# Substitutions at the interface of an antibody Fv with the toxin RelE

Target, the addiction module toxin RelE from Pseudomonadota: MRVSFNPEALAEAEEATRWYRDNGGSSPSRAFTQELRRVVLLASEQPGIGNAGLHGTVRLYFKRFPYTLVFRIQGESVRVIAIAHQSRRPGYWVERR

Starting Fv: VH: QVQLQQSGPRLVRPSQTLSLTCAISGDSVHGGNRYSNWIRQSPSRGLEWLGYTKPGRTIKNDYAVSVKSRITVNPDTSRNQFTLQLNSVTPEDTALYYCARSITRSLLAYWGQGTLVTVSS VL: QSALTQPASVSGSPGQSITISCTGTSSDVLYDLRVSWYQQHPDKAPKVLLYYAESLWSGVSSRFSGSKSGNTASLTISGLQAEDQADYHCSSKGDSPQLVFGGGTKLTVL

The site comprised two helical stretches of RelE, roughly P7–R21 and S26–V40, and strand residues R2–F5 and R79. All structures and binding outcomes were computational predictions, and none was measured.

Antibody residues are labelled heavy or light and numbered sequentially along each chain; unlabelled residues belong to RelE. Each mutant was made from, and compared with, the best design so far, termed the template. The template changed only where stated.

## Heavy-chain loops along the first helix

Heavy N33W, in CDR-H1, left predicted affinity essentially unchanged. The asparagine had only grazed A11, whereas tryptophan lay against A11 and E15, but this added contact brought no evident benefit.

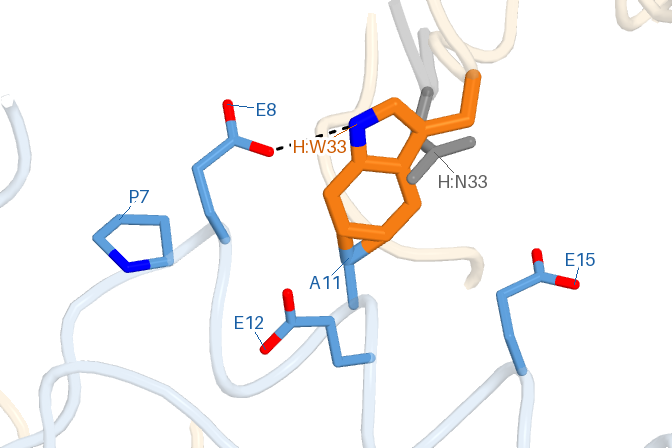
Heavy N33W near target A11 and E15, with the old side chain in gray, the new one in orange and target residues in blue. Throughout, dashed lines are the polar contacts of just the one model drawn; only those that persist from model to model count as bonds in the text.

Heavy I103Y, in CDR-H3, was computed to be unfavorable. Isoleucine had rested against the nonpolar ring of P7, and the mutant could not be placed reliably on RelE. Tyrosine may have been too large for this spot.

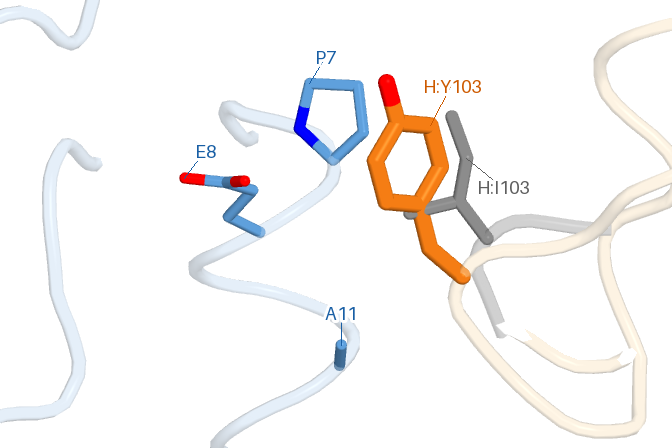
Heavy I103Y with target P7, E8 and A11.

## The light chain at the strand edge

Light Y51F, in the framework beside CDR-L2, had a strongly negative predicted effect. Tyrosine had hydrogen-bonded to the F5 backbone while contacting P7 and L10, and the mutant had no well-defined binding mode. Because phenylalanine lacks only the hydroxyl, that hydrogen bond was probably important.

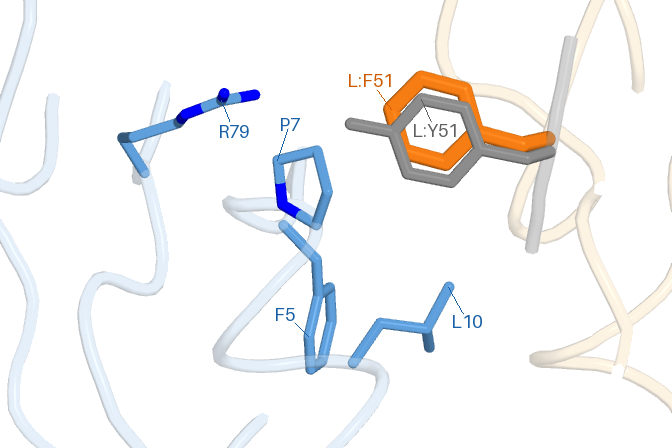
Light Y51F with target F5, P7, L10 and R79.

Predicted affinity was also much lower for light Y51Q. No dependable complex emerged to show what became of the F5, P7 and L10 contacts. Glutamine can form hydrogen bonds, but presumably lacked the reach and flat packing surface of tyrosine.

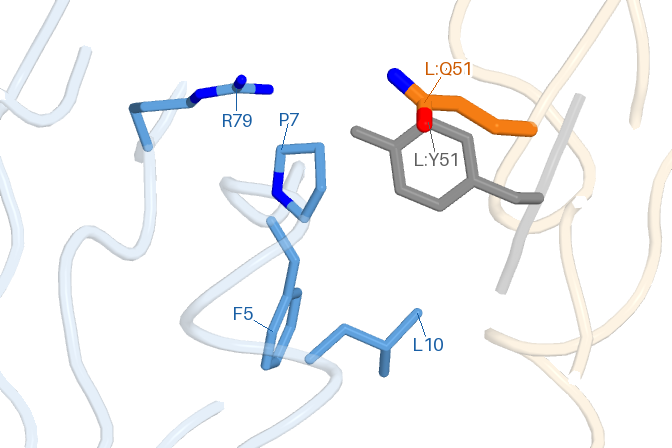
Light Y51Q with target F5, P7, L10 and R79.

The CDR-L2 mutant light Y52K was far less likely to bind, by the model. The aromatic ring had covered F5 and L10, and with lysine the Fv's placement became uncertain. A charged group was probably ill suited to this hydrophobic patch.

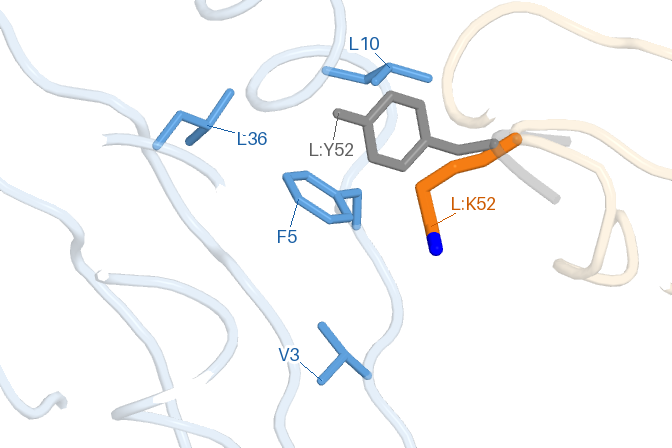
Light Y52K with target V3, F5, L10 and L36.

Light S55G, in the same loop, was computed to be highly unfavorable. Serine had sat against S4 and hydrogen-bonded to the F5 backbone; glycine yielded no reliable bound structure. Loss of the side chain, greater loop flexibility or both could have been responsible.

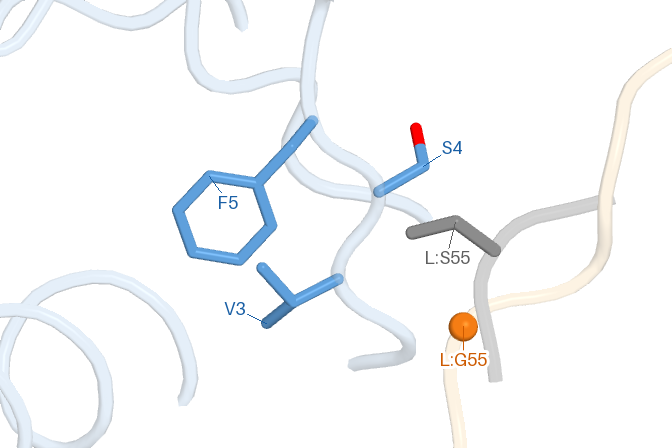
Light S55G with target V3, S4 and F5.

Light Y51L was expected to be a much weaker binder. Leucine offered hydrophobic bulk for P7 and L10 but no hydroxyl for the F5 backbone, and the complex was again poorly defined. Together with the phenylalanine and glutamine mutants, this suggested that the position needed a hydroxyl held in place by a rigid ring.

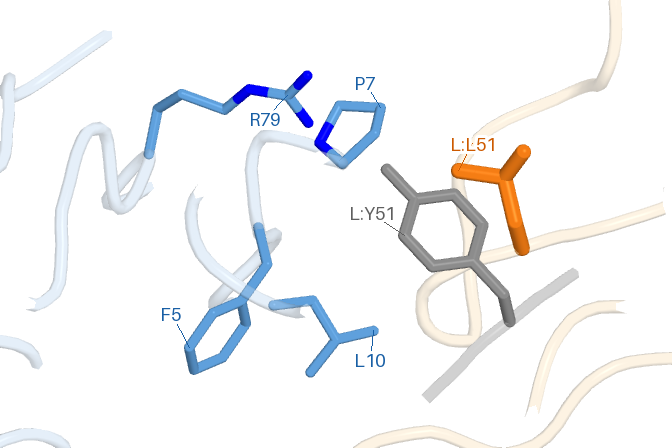
Light Y51L with target F5, P7, L10 and R79.

## CDR-L1 and CDR-L2 across the helices and strand

Light R34Y, in CDR-L1, had a strongly positive predicted effect, and the mutant became the template. Arginine had made only marginal contact with E14, despite their opposite charges. Tyrosine lay against L10 and E14 and hydrogen-bonded to T17 and the backbone of A13 and E14, apparently fitting the helix surface much more closely. Elsewhere, heavy D62 gained a salt bridge with R18, while heavy R105 gained contact with R18 and a hydrogen bond to the E14 backbone.

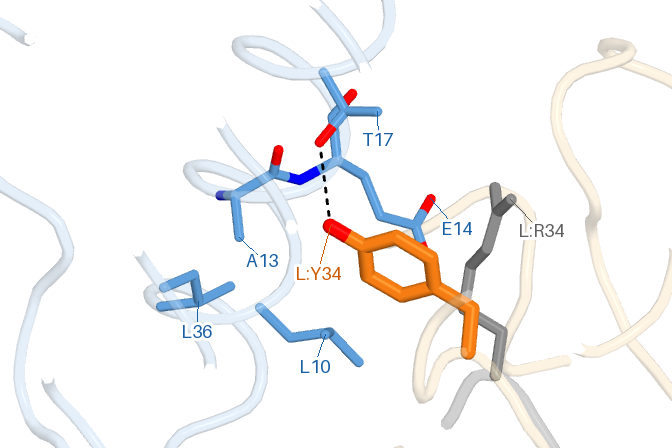
Light R34Y with target L10, A13, E14 and T17.

Light Y34P lowered predicted affinity. Proline made no persistent contact with RelE, and the interactions newly gained by heavy D62 and heavy R105 disappeared. This reversal suggested that tyrosine both engaged the helix and helped to seat the heavy chain.

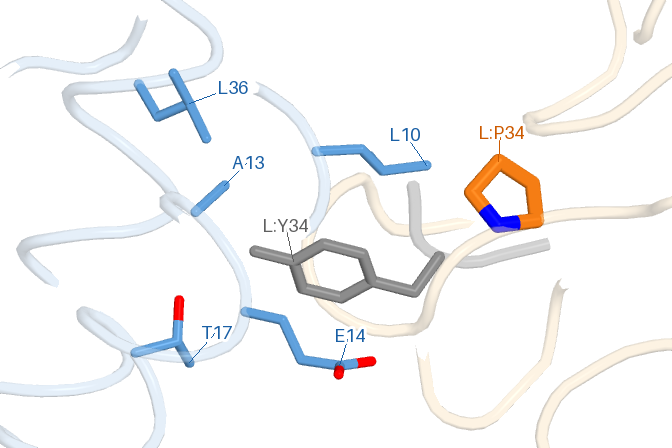
Light Y34P with target L10, A13, E14 and T17.

Light L56D, in CDR-L2, was computed to be very unfavorable. Aspartate formed a salt bridge with R2, which leucine had scarcely reached, but the Fv shifted on the target. Salt bridges appeared from light D28 to R21 and from light E54 to R37, while heavy D62 lost its bridge to R18, and heavy R105 and heavy S106 lost hydrogen bonds with E14. The new charge pairs seemingly did not compensate for the displacement.

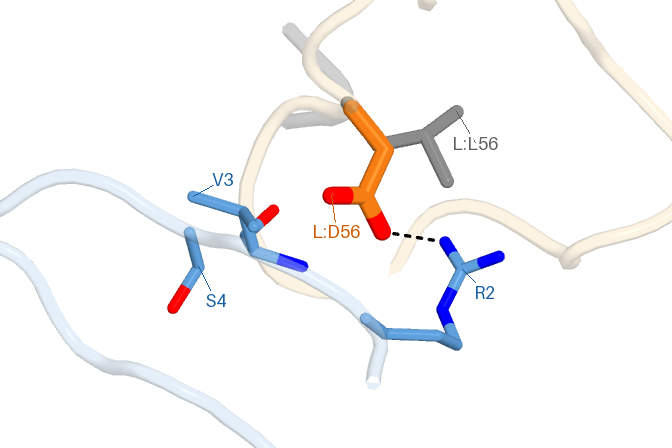
Light L56D with target R2, V3 and S4, the old binder superimposed on the new pose.

Light Y31R, in CDR-L1, was expected to be a much stronger binder and was carried forward. In the template, tyrosine had contacted R30 and T33 and hydrogen-bonded to Q34 and the R30 backbone. Arginine stayed against R30 and hydrogen-bonded to S26, while light S55 lost its packing with S4. These contacts did not readily explain so large a gain, particularly with like charges brought together.

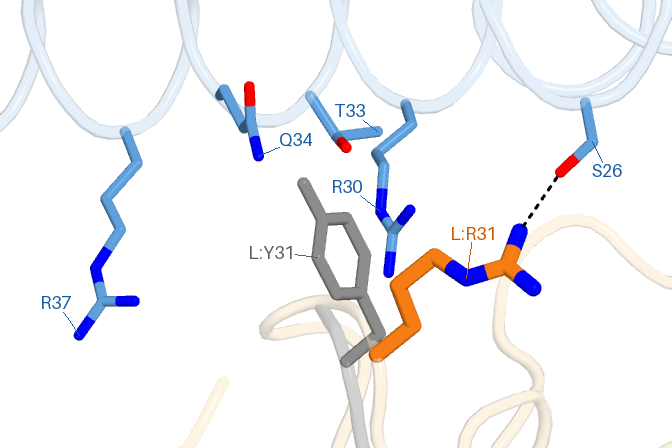
Light Y31R with target S26, R30, T33 and Q34.

Predicted affinity was higher with light L33Y, which was added to the template. Both leucine and tyrosine lay against R37, although an aromatic ring may better complement arginine's flat, cationic end. The benefit could also have been indirect: light E54 gained a salt bridge with R37 and contact with V3, and light R31 gained a hydrogen bond to S29. Light Y52 lost contact with L36, and light K68 no longer sat near the like charge of R37.

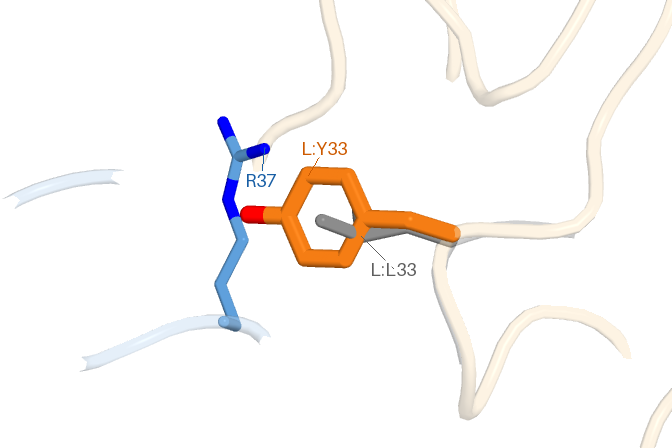
Light L33Y with target R37.

## The CDR3 loops and CDR-L1 on the helical face

Light S96F, in CDR-L3, made the Fv far less likely to bind, by the model. Serine had only brushed R21, whereas phenylalanine pressed against R18 and R21. Heavy R105 lost its contact with R18, and both it and heavy S106 lost hydrogen bonds with E14, which gained heavy Y35 and light K93 as partners. The bulky ring probably disturbed the seating of CDR-H3.

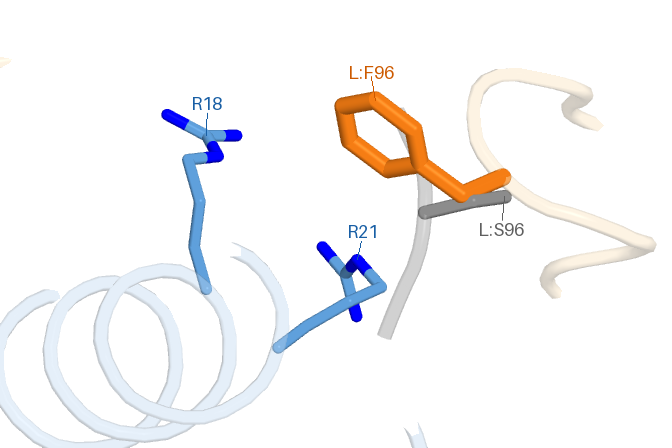
Light S96F with target R18 and R21.

The predicted effect of light D32G, in CDR-L1, was negative. Aspartate had nestled against T33 and hydrogen-bonded to it, while glycine maintained no target contact. Heavy L107 also lost contact with P7, and light R31 its bond to S29, so a more flexible loop may have loosened the wider interface.

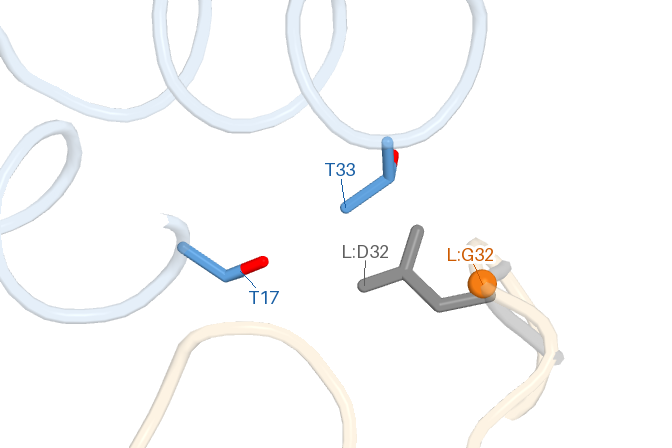
Light D32G with target T17 and T33.

Heavy R105L, in CDR-H3, was computed to be roughly neutral and was not retained. Arginine had hydrogen-bonded with E14 and lain against the like-charged R18; leucine only skimmed E14. The bonds from light R31 to S29 and light D32 to T33 were also lost. However, heavy T104 gained packing and a hydrogen bond with E14, which, with relief of charge repulsion, may have balanced the losses.

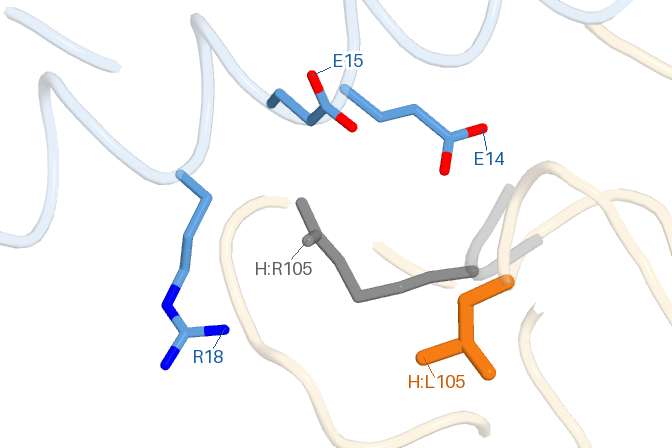
Heavy R105L with target E14, E15 and R18.

Predicted affinity fell sharply with heavy T104W. Threonine had fitted against L10 and A11, and no trustworthy arrangement was obtained for the mutant. There was probably too little room for an indole ring between loop and helix.

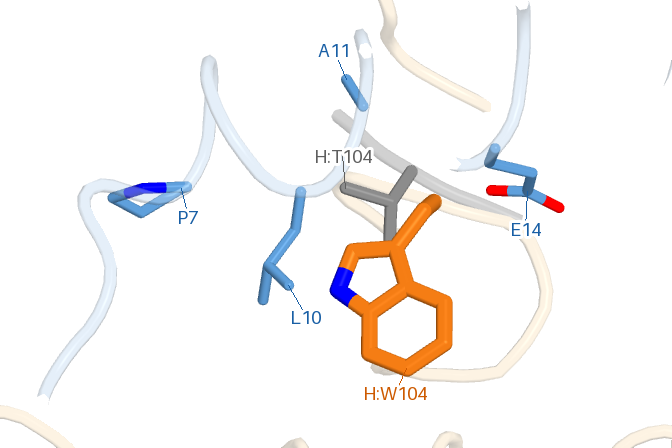
Heavy T104W with target P7, L10, A11 and E14.

Light Y33S was expected to be a weaker binder. Serine hardly reached R37, light E54 lost its interactions with V3 and R37, and light R31 lost its bond to S29, although light Y52 regained L36. As both serine and leucine fell below tyrosine, a broad aromatic face appeared to suit R37.

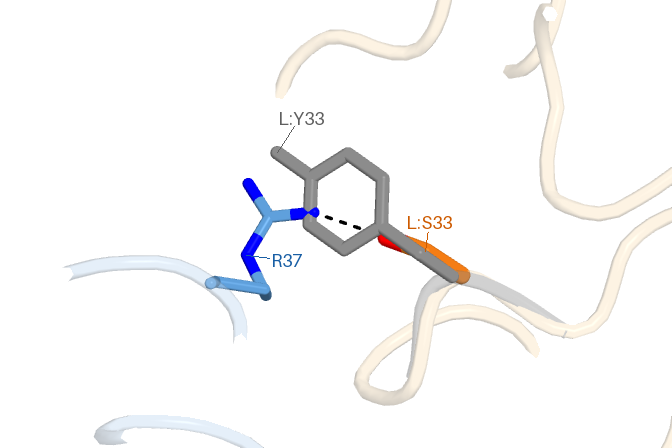
Light Y33S with target R37.

## The assembled interface

The best design combined light Y31R, light L33Y and light R34Y, and its predicted affinity was far higher than that of the starting Fv. Its interface was modelled with confidence.

Final Fv: VH: QVQLQQSGPRLVRPSQTLSLTCAISGDSVHGGNRYSNWIRQSPSRGLEWLGYTKPGRTIKNDYAVSVKSRITVNPDTSRNQFTLQLNSVTPEDTALYYCARSITRSLLAYWGQGTLVTVSS VL: QSALTQPASVSGSPGQSITISCTGTSSDVLRDYYVSWYQQHPDKAPKVLLYYAESLWSGVSSRFSGSKSGNTASLTISGLQAEDQADYHCSSKGDSPQLVFGGGTKLTVL

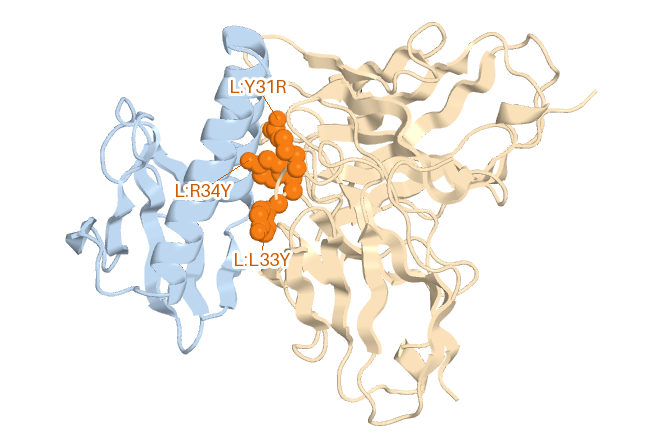
The whole final complex, with RelE in pale blue, the Fv in pale orange and side chains differing from the start as orange spheres.

The predictions favored a binder that held the strand edge and both helices together. At the strand, they favored tyrosine at light 51 and serine at light 55 for hydrogen bonds to the target backbone, with an aromatic ring at light 52 over F5 and L10. On the helices, they favored tyrosine at light 34 along L10–T17, tyrosine at light 33 against R37, aspartate at light 32 beside T33 and, for less clear reasons, arginine at light 31. Compact side chains at heavy 103 and heavy 104 suited P7, L10 and A11, whereas heavy 33 and heavy 105 each tolerated the substitution tested.

The predictions argued against large rings at heavy 103, heavy 104 or light 96, charge on the hydrophobic patch, and glycine in place of hydrogen-bonding side chains. They also disfavored added salt bridges or packing that came at the expense of the heavy chain's hold on E14 and R18.